Q: An arginine sits amid the helices where this nanobody meets its target, a DUF3144 domain-containing protein from Pseudomonas.

The target is: MQTTDTALNSNTANAAALSQRLEAINEHVKASSASPAFKDATLKAGLAYAIFLTELEEGGTAHSEEQIQHLLERTEQHCHLYETEFTNLVKGSSEDE

The starting nanobody is: DVQLVESGGGLVQAGGSLGLSCAASGTDLSYADVGWYRQAPGKQREMVATSFFFGGTIYADSAKGRFTISRDNAKNTVYLQMNSLKPEDTAVYYCNYLDPAGPSGDFDYWGQGTQVTVSS

Predicted starting complex, target first:
């Protein structure tokens, strides 16, 4: 591929990978024993990220490149933190309740 | 109508401390991922600290060990405590709020910024 699509291709590839991670997280949260408040908040955040990723993958986002990088970073941080801290996050919301 | 107002900036000598606040209105901070960013003259805006609603935090390497992000959901306010300040910390500091319930698809909100100046 030519150099002109490297950044755009990278954003779209990142978006597709994050979409898969986010979808798995959302399903896992729904099935978990976490409190209703934790589930509600986590799924709302996931929905916002999912809408952004879908727009980016479709190539029709209104976001600037700076906003795209910011939102991709925040989405990745959300996925990473959940994936590495899930047990602690769920315990904190539901233990001995 | 979401508004974020930063405060607490000012002039401080190197080695000093400052506490920043970001008060939110028109939204519920309890369910938001919030962050502090800074932009020095002629530089790109950079993340300093992020607090996730589900309890995690992330710090930039430049802030780790010196800065602490916290939130008071009852006051709808996020804080950044900055200790051991250096001249390199001189910047405009912004809070950033991701509100997934944004009514028009806008969910990425920024404050106007507060100036922090650290003199040597």
């Amino acid at each position: 591929m030519q150099t002109t699509d490297t950044a755009l291709n990278s954003n779209t590839a990142n978006a597709a990978a994050l979409s898969q991670r986010l979808e798995a997280i959302n399903e896992h949260v729904k099935a978990s024993s976490a409190s209703p408040a934790f589930k509600d908040a986590t799924l709302k955040a996931g929905l916002a990220y999912a809408i952004f990723l879908t727009e980016l993958e479709e190539g029709g986002t209104a976001h600037s490149e700076e906003q795209i990088q910011h939102l991709l970073e925040r989405t990745e941080q959300h996925c990473h933190l959940y994936e590495t801290e899930f047990t602690n996050l769920v315990k904190g919301s539901s233990e001995d309740e | 109508d979401v508004q974020l107002v930063e405060s607490g900036g000012g002039l401080v000598q190197a080695g000093g401390s400052l506490g920043l606040s970001c008060a939110a209105s028109g939204t519920d901070l309890s369910y938001a991922d919030v962050g502090w960013y800074r932009q020095a003259p002629g530089k790109q805006r950079e993340m300093v600290a992020t607090s996730f609603f589900f309890g995690g935090t992330i710090y930039a390497d430049s802030a780790k060990g010196r800065f602490t992000i916290s939130r008071d959901n009852a006051k709808n306010t996020v804080y950044l405590q900055m200790n051991s300040l250096k001249p390199e910390d001189t910047a405009v500091y912004y809070c950033n709020y991701l509100d997934p319930a944004g009514p028009s698809g806008d969910f990425d909100y920024w404050g106007q910024g507060t100036q922090v100046t650290v003199s040597s």

What surrounds that arginine?

A: Every structure and outcome here is a prediction, with no experiment behind it. Numbering runs sequentially along each chain, not by an antibody scheme. The arginine, target R74, hydrogen-bonds with binder N96 and D33, the latter through the backbone, and lies against binder T50 and L98. Nearby, three CDR2 phenylalanines cover a largely nonpolar patch.

Q: The first candidate carries Y31F, T50S and G56W. Binder Y31 rests on target A41, T50 meets target R74, and G56 grazes target L81. Is it a better binder than the start, our incumbent?

A: No, it is predicted to be poorer. No reliable binding pose emerges, so the blame cannot be assigned.

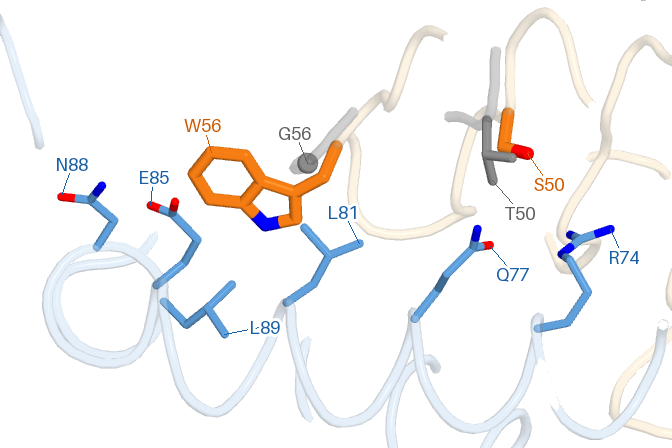
G56W and T50S near target R74, Q77 and L81, with old side chains gray, new ones orange and target residues blue. Throughout, dashed lines are the polar contacts of just the one model drawn; a bond that most other predictions lack is treated as absent in the text.

Q: Next come V34I, F52L and N96R. Binder V34 brushes target R74, binder F52 lies against target Q77, H78 and L81, and N96 hydrogen-bonds to target H70 and R74. Does binding stay intact?

A: No, predicted binding is impaired, and the placement is uncertain. An arginine facing target R74 may be repelled, though the other mutations could contribute.

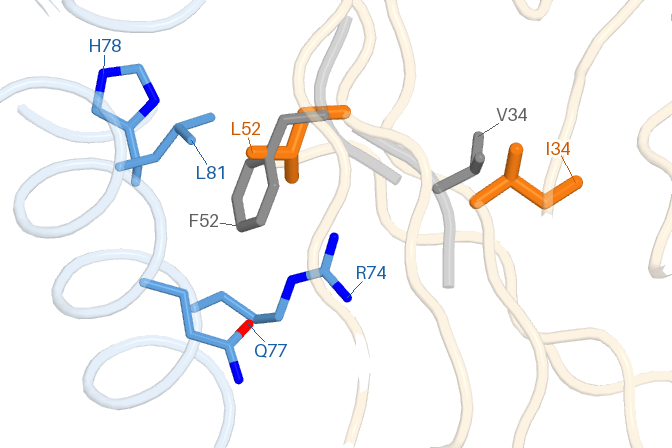
F52L and V34I beside target R74, Q77, H78 and L81.

Q: Binder T57 skims target L81, P100 sits on target K44, A45 and A48, and F107 on target A48, F52 and L71. Do T57K, P100R and F107I enhance affinity?

A: No, computed affinity is diminished, with no dependable pose. One possible cause is the positive charge added near target K44.

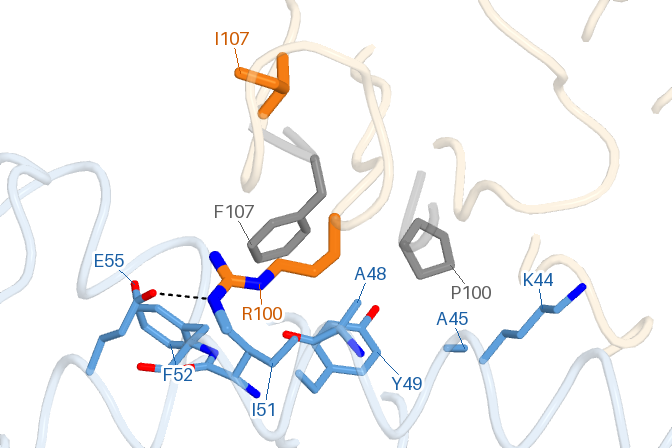
P100R and F107I with target K44, A45, A48 and F52.

Q: Binder D33 hydrogen-bonds to target Y49 and R74, T50 leans on that arginine, and F53 covers target A41, T42 and A45. Might D33W, T50N and F53H make binding poorer?

A: No, it is expected to be similar, and the incumbent stays. W33 lies against target Y49 and R74, and N50 hydrogen-bonds to target R74 and Q77. H53 keeps only target A41, and binder Y37 loses its bond to target H70. Gains and losses may cancel.

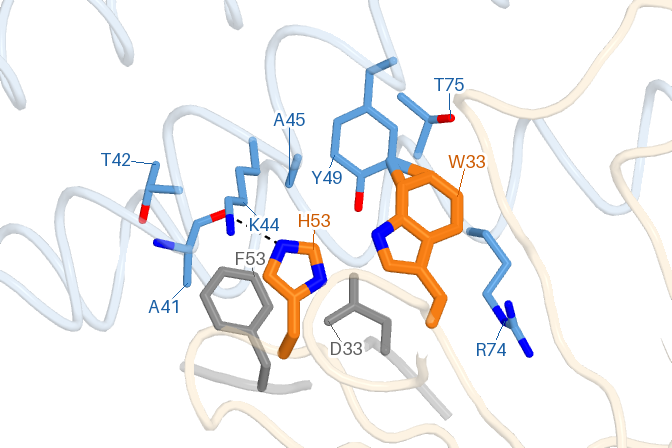
F53H and D33W among target A41, T42, A45, Y49 and R74.

Q: Binder G35 just reaches target R74, F54 nestles against target F38, H78 and L81, and L98 against target Y49 and R74. How does a candidate with G35L, F54G and L98V stack up?

A: Behind the incumbent in predicted binding, and without a trustworthy pose. Stripping away the ring at 54 or crowding position 35 could be responsible.

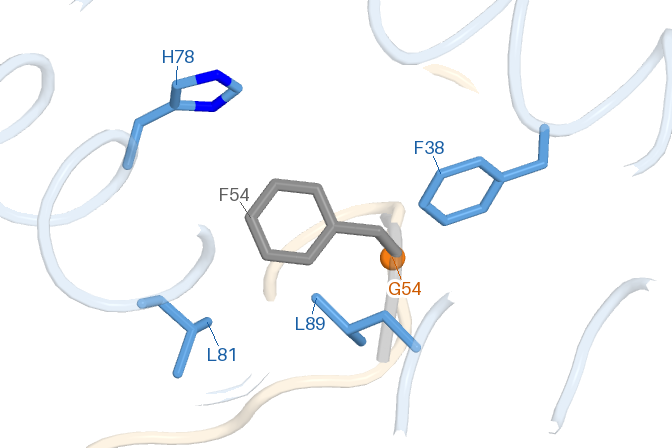
F54G laid onto the earlier design's pose, by target F38, H78, L81 and L89.

Q: Take L98W, F107I and D108G. In CDR3, L98 contacts target Y49 and R74, F107 and D108 share target L71, and D108 hydrogen-bonds to target H70. Is binding preserved?

A: No, modelled binding suffers, and no clear complex forms. Tryptophan may be too bulky, while glycine gives up a hydrogen-bonding side chain.

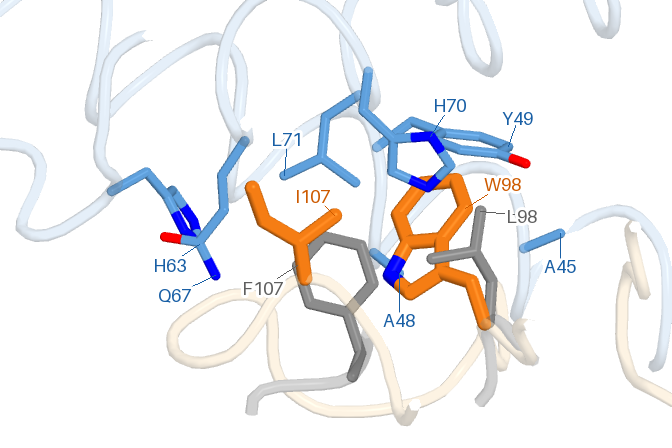
F107I and L98W laid onto the earlier design's pose, near target A48, Y49, H70 and L71.

Q: With binder T50 on target R74, T57 at the fringe of target L81, and D108 bonded to target H70, do T50F, T57A and D108E raise affinity?

A: No, predicted affinity falls. The pose is unresolved, so poor fit of the larger side chains is only a guess.

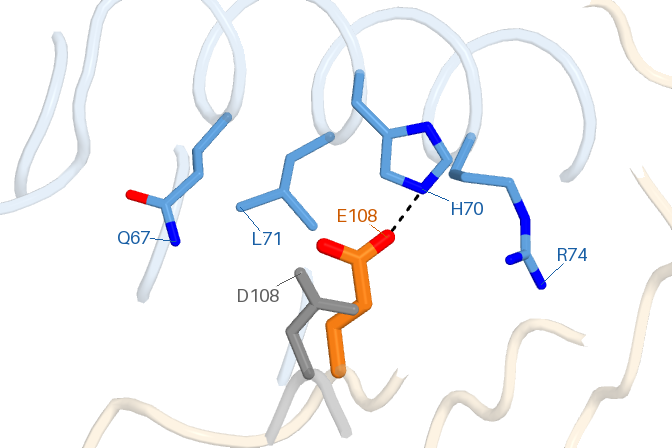
D108E alongside target Q67, H70, L71 and R74.

Q: Y31D, D33H and T57H alter the residues that meet target A41, bond to target Y49 and R74, and graze target L81, respectively. Should this candidate bind more poorly?

A: Yes, poorer binding is expected, with no convincing placement. Aspartate may suit the nonpolar target A41 badly, but its effect is not isolated.

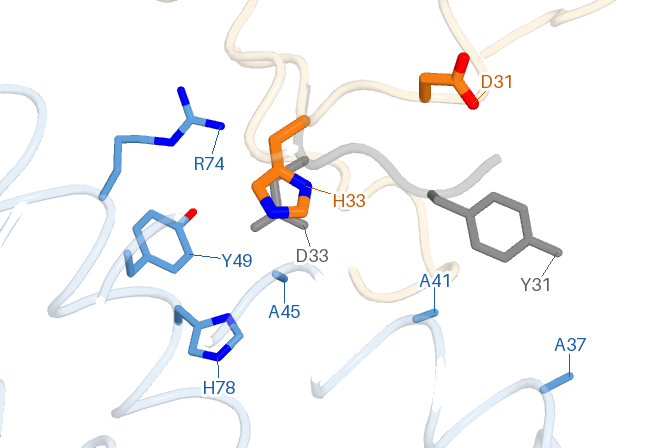
D33H and Y31D facing target A41, Y49 and R74.

Q: Binder I58 touches target Q77, L98 target Y49 and R74, and P100 target K44, A45 and A48. Do I58L, L98I and P100I make a better binder?

A: Yes, far better by prediction, and this becomes the incumbent. L58 and I98 keep the same partners, I100 keeps target A45 and A48, and binder F54 gains target A41 and T42. Some contacts go, including binder Y37's bond to target H70. The reshaped aliphatic side chains may fit the helices more snugly, but none earns individual credit.

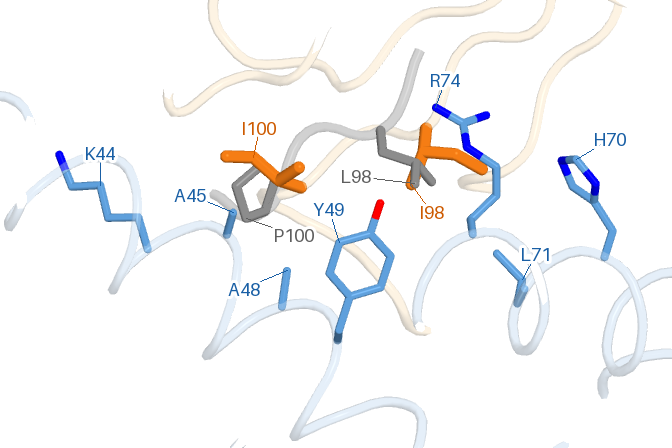
L98I and P100I against target A45, A48, Y49 and R74.

Q: Binder T50 now hydrogen-bonds to target Q77, I98 rests on target Y49 and R74, and G105 brushes target H63. Do T50Q, I98F and G105K leave binding intact?

A: No, predicted binding is severely impaired. F98 spreads onto target H70 and L71, Q50 loses the hydrogen bond, and K105 finds no lasting partner. Binder D33 loses its bonds to target Y49 and R74, perhaps displaced by the new ring.

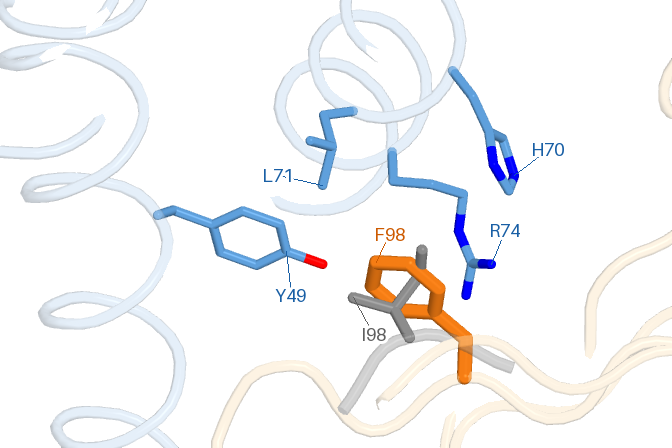
I98F amid target Y49, H70, L71 and R74.

Q: Binder N96 hydrogen-bonds to target H70 and R74. Does N96Y alone enhance affinity?

A: No, computed affinity is greatly diminished, and no credible pose remains. Like arginine earlier, tyrosine is probably too long to reproduce asparagine's bonds.

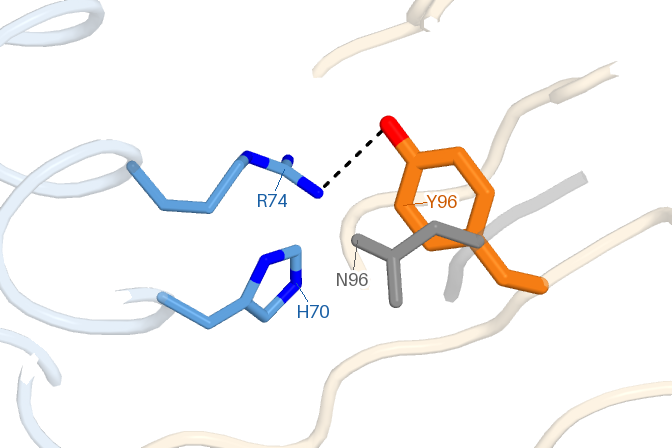
N96Y next to target H70 and R74.

Q: Binder G35 grazes target R74, F54 spans target F38, A41, T42, H78, L81 and L89, and F107 now meets target H63 and L71. Might G35A, F54I and F107R weaken binding?

A: No, far better binding is expected, and all three pass into the new incumbent. A35 still only grazes target R74, I54 contacts target A41 and Y82, and R107 has no consistent partner. Binder Y37 now leans on target R74. These contacts do not readily explain so large a gain.

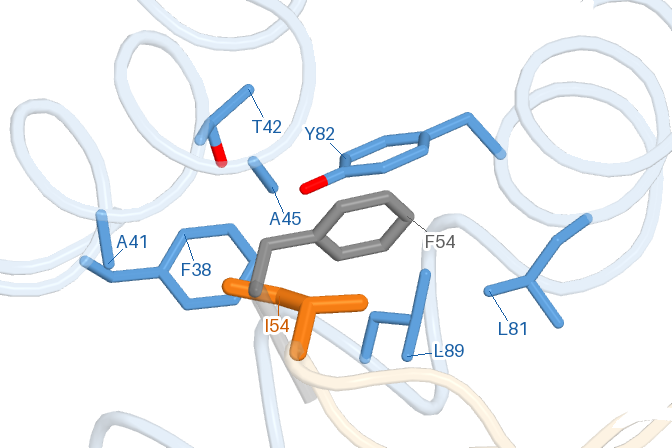
F54I with target F38, A41, L81 and Y82.

Q: Binder I54 sits against target A41 and Y82. How does I54D compare with the incumbent?

A: Far behind in predicted binding, with no settled pose. Burying a charge in this largely nonpolar patch is probably costly.

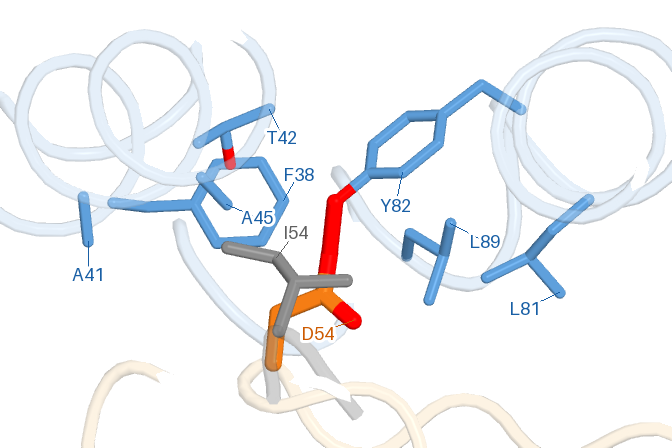
I54D near target F38, A41, L81 and Y82.

Q: Binder T57 makes only glancing contact with target L81. Is T57G a better binder?

A: No, it is predicted to be far poorer and cannot be placed reliably. So slight a contact does not explain this; glycine may loosen CDR2.

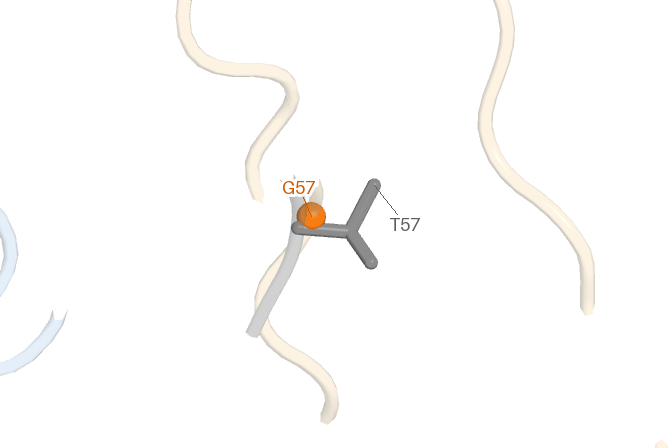
T57G, with no target residue close enough to draw.

Q: Binder T50 hydrogen-bonds to target Q77. Does binding survive T50N?

A: Yes, and predicted binding improves, making this the incumbent. N50 bonds to both target R74 and Q77, while binder I54 gains target H78 and binder I100 gains target A48. The amide seems to have the reach to bridge both polar side chains, which the longer glutamine did not do.

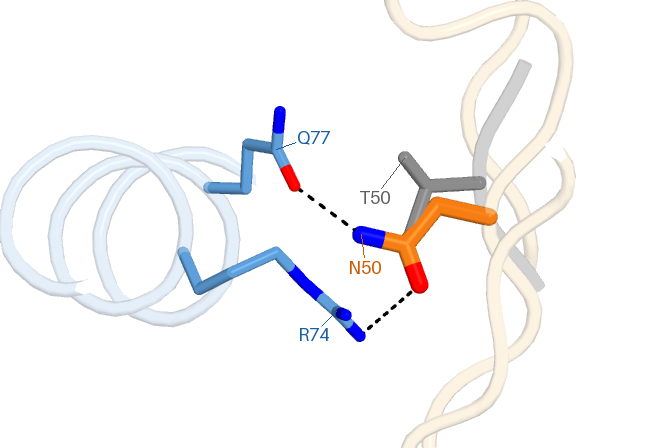
T50N beside target R74 and Q77.

Q: N50T, I54F and I98L restore starting residues. N50 bridges target R74 and Q77, I54 covers target A41, T42, H78 and L81, and I98 meets target Y49 and R74. Is affinity enhanced?

A: No, modelled affinity drops steeply. T50 bonds only to target Q77, F54 trades target T42 for A45, and L98 keeps the same partners. Losing the bridge probably contributes, and the isoleucines' shape may matter too.

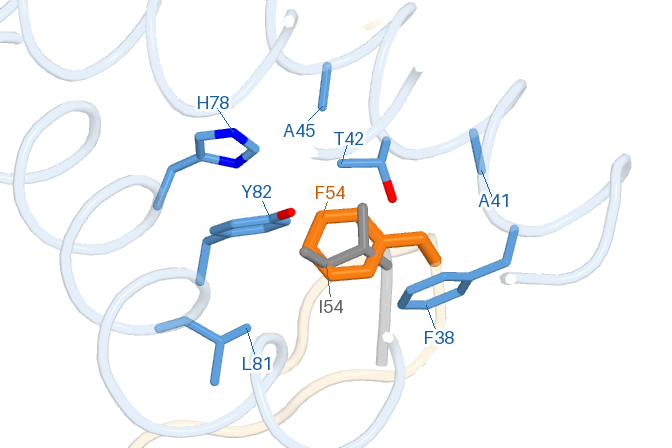
I54F among target A41, T42, A45, H78 and L81.

Q: Which design is best overall?

A: The one carrying G35A, T50N, F54I, I58L, L98I, P100I and F107R. It is predicted to bind far better than the start, with a confidently modelled interface.

Its sequence is: DVQLVESGGGLVQAGGSLGLSCAASGTDLSYADVAWYRQAPGKQREMVANSFFIGGTLYADSAKGRFTISRDNAKNTVYLQMNSLKPEDTAVYYCNYIDIAGPSGDRDYWGQGTQVTVSS

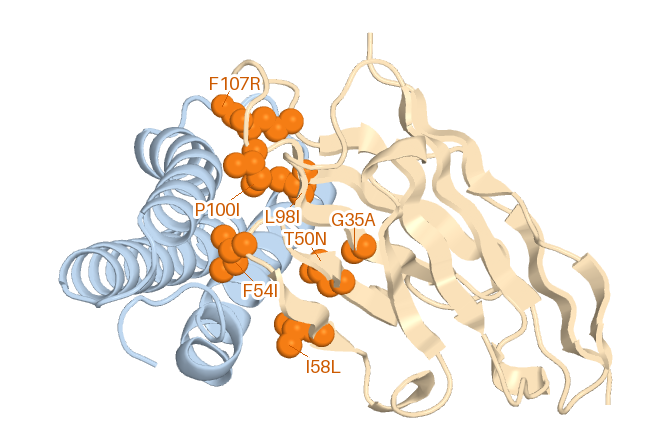
The whole final complex, with the target pale blue, the binder pale orange and side chains that differ from the start as orange spheres.

Q: What does this target want from a binder?

A: The predictions favor compact polar side chains around target R74. Binder N50 links it to target Q77 and binder N96 to target H70, and single mutations support both choices. Binder D33 adds a bond to target Y49, while framework Y37 and W110 lie against target H70.

Around that center, they favor medium-sized nonpolar residues: binder I54 and L58, alongside the ring of binder F52, near target H78 and L81, and binder I98 and I100 around target Y49. These aliphatic residues arrive in grouped mutations, so their separate contributions are uncertain.

The predictions disfavor a negative charge at binder position 54, a large side chain at 96 and glycine at 57. Less certainly, they also argue against aromatic rings at binder positions 50 and 98, where extra bulk may disturb the hydrogen bonds around target R74.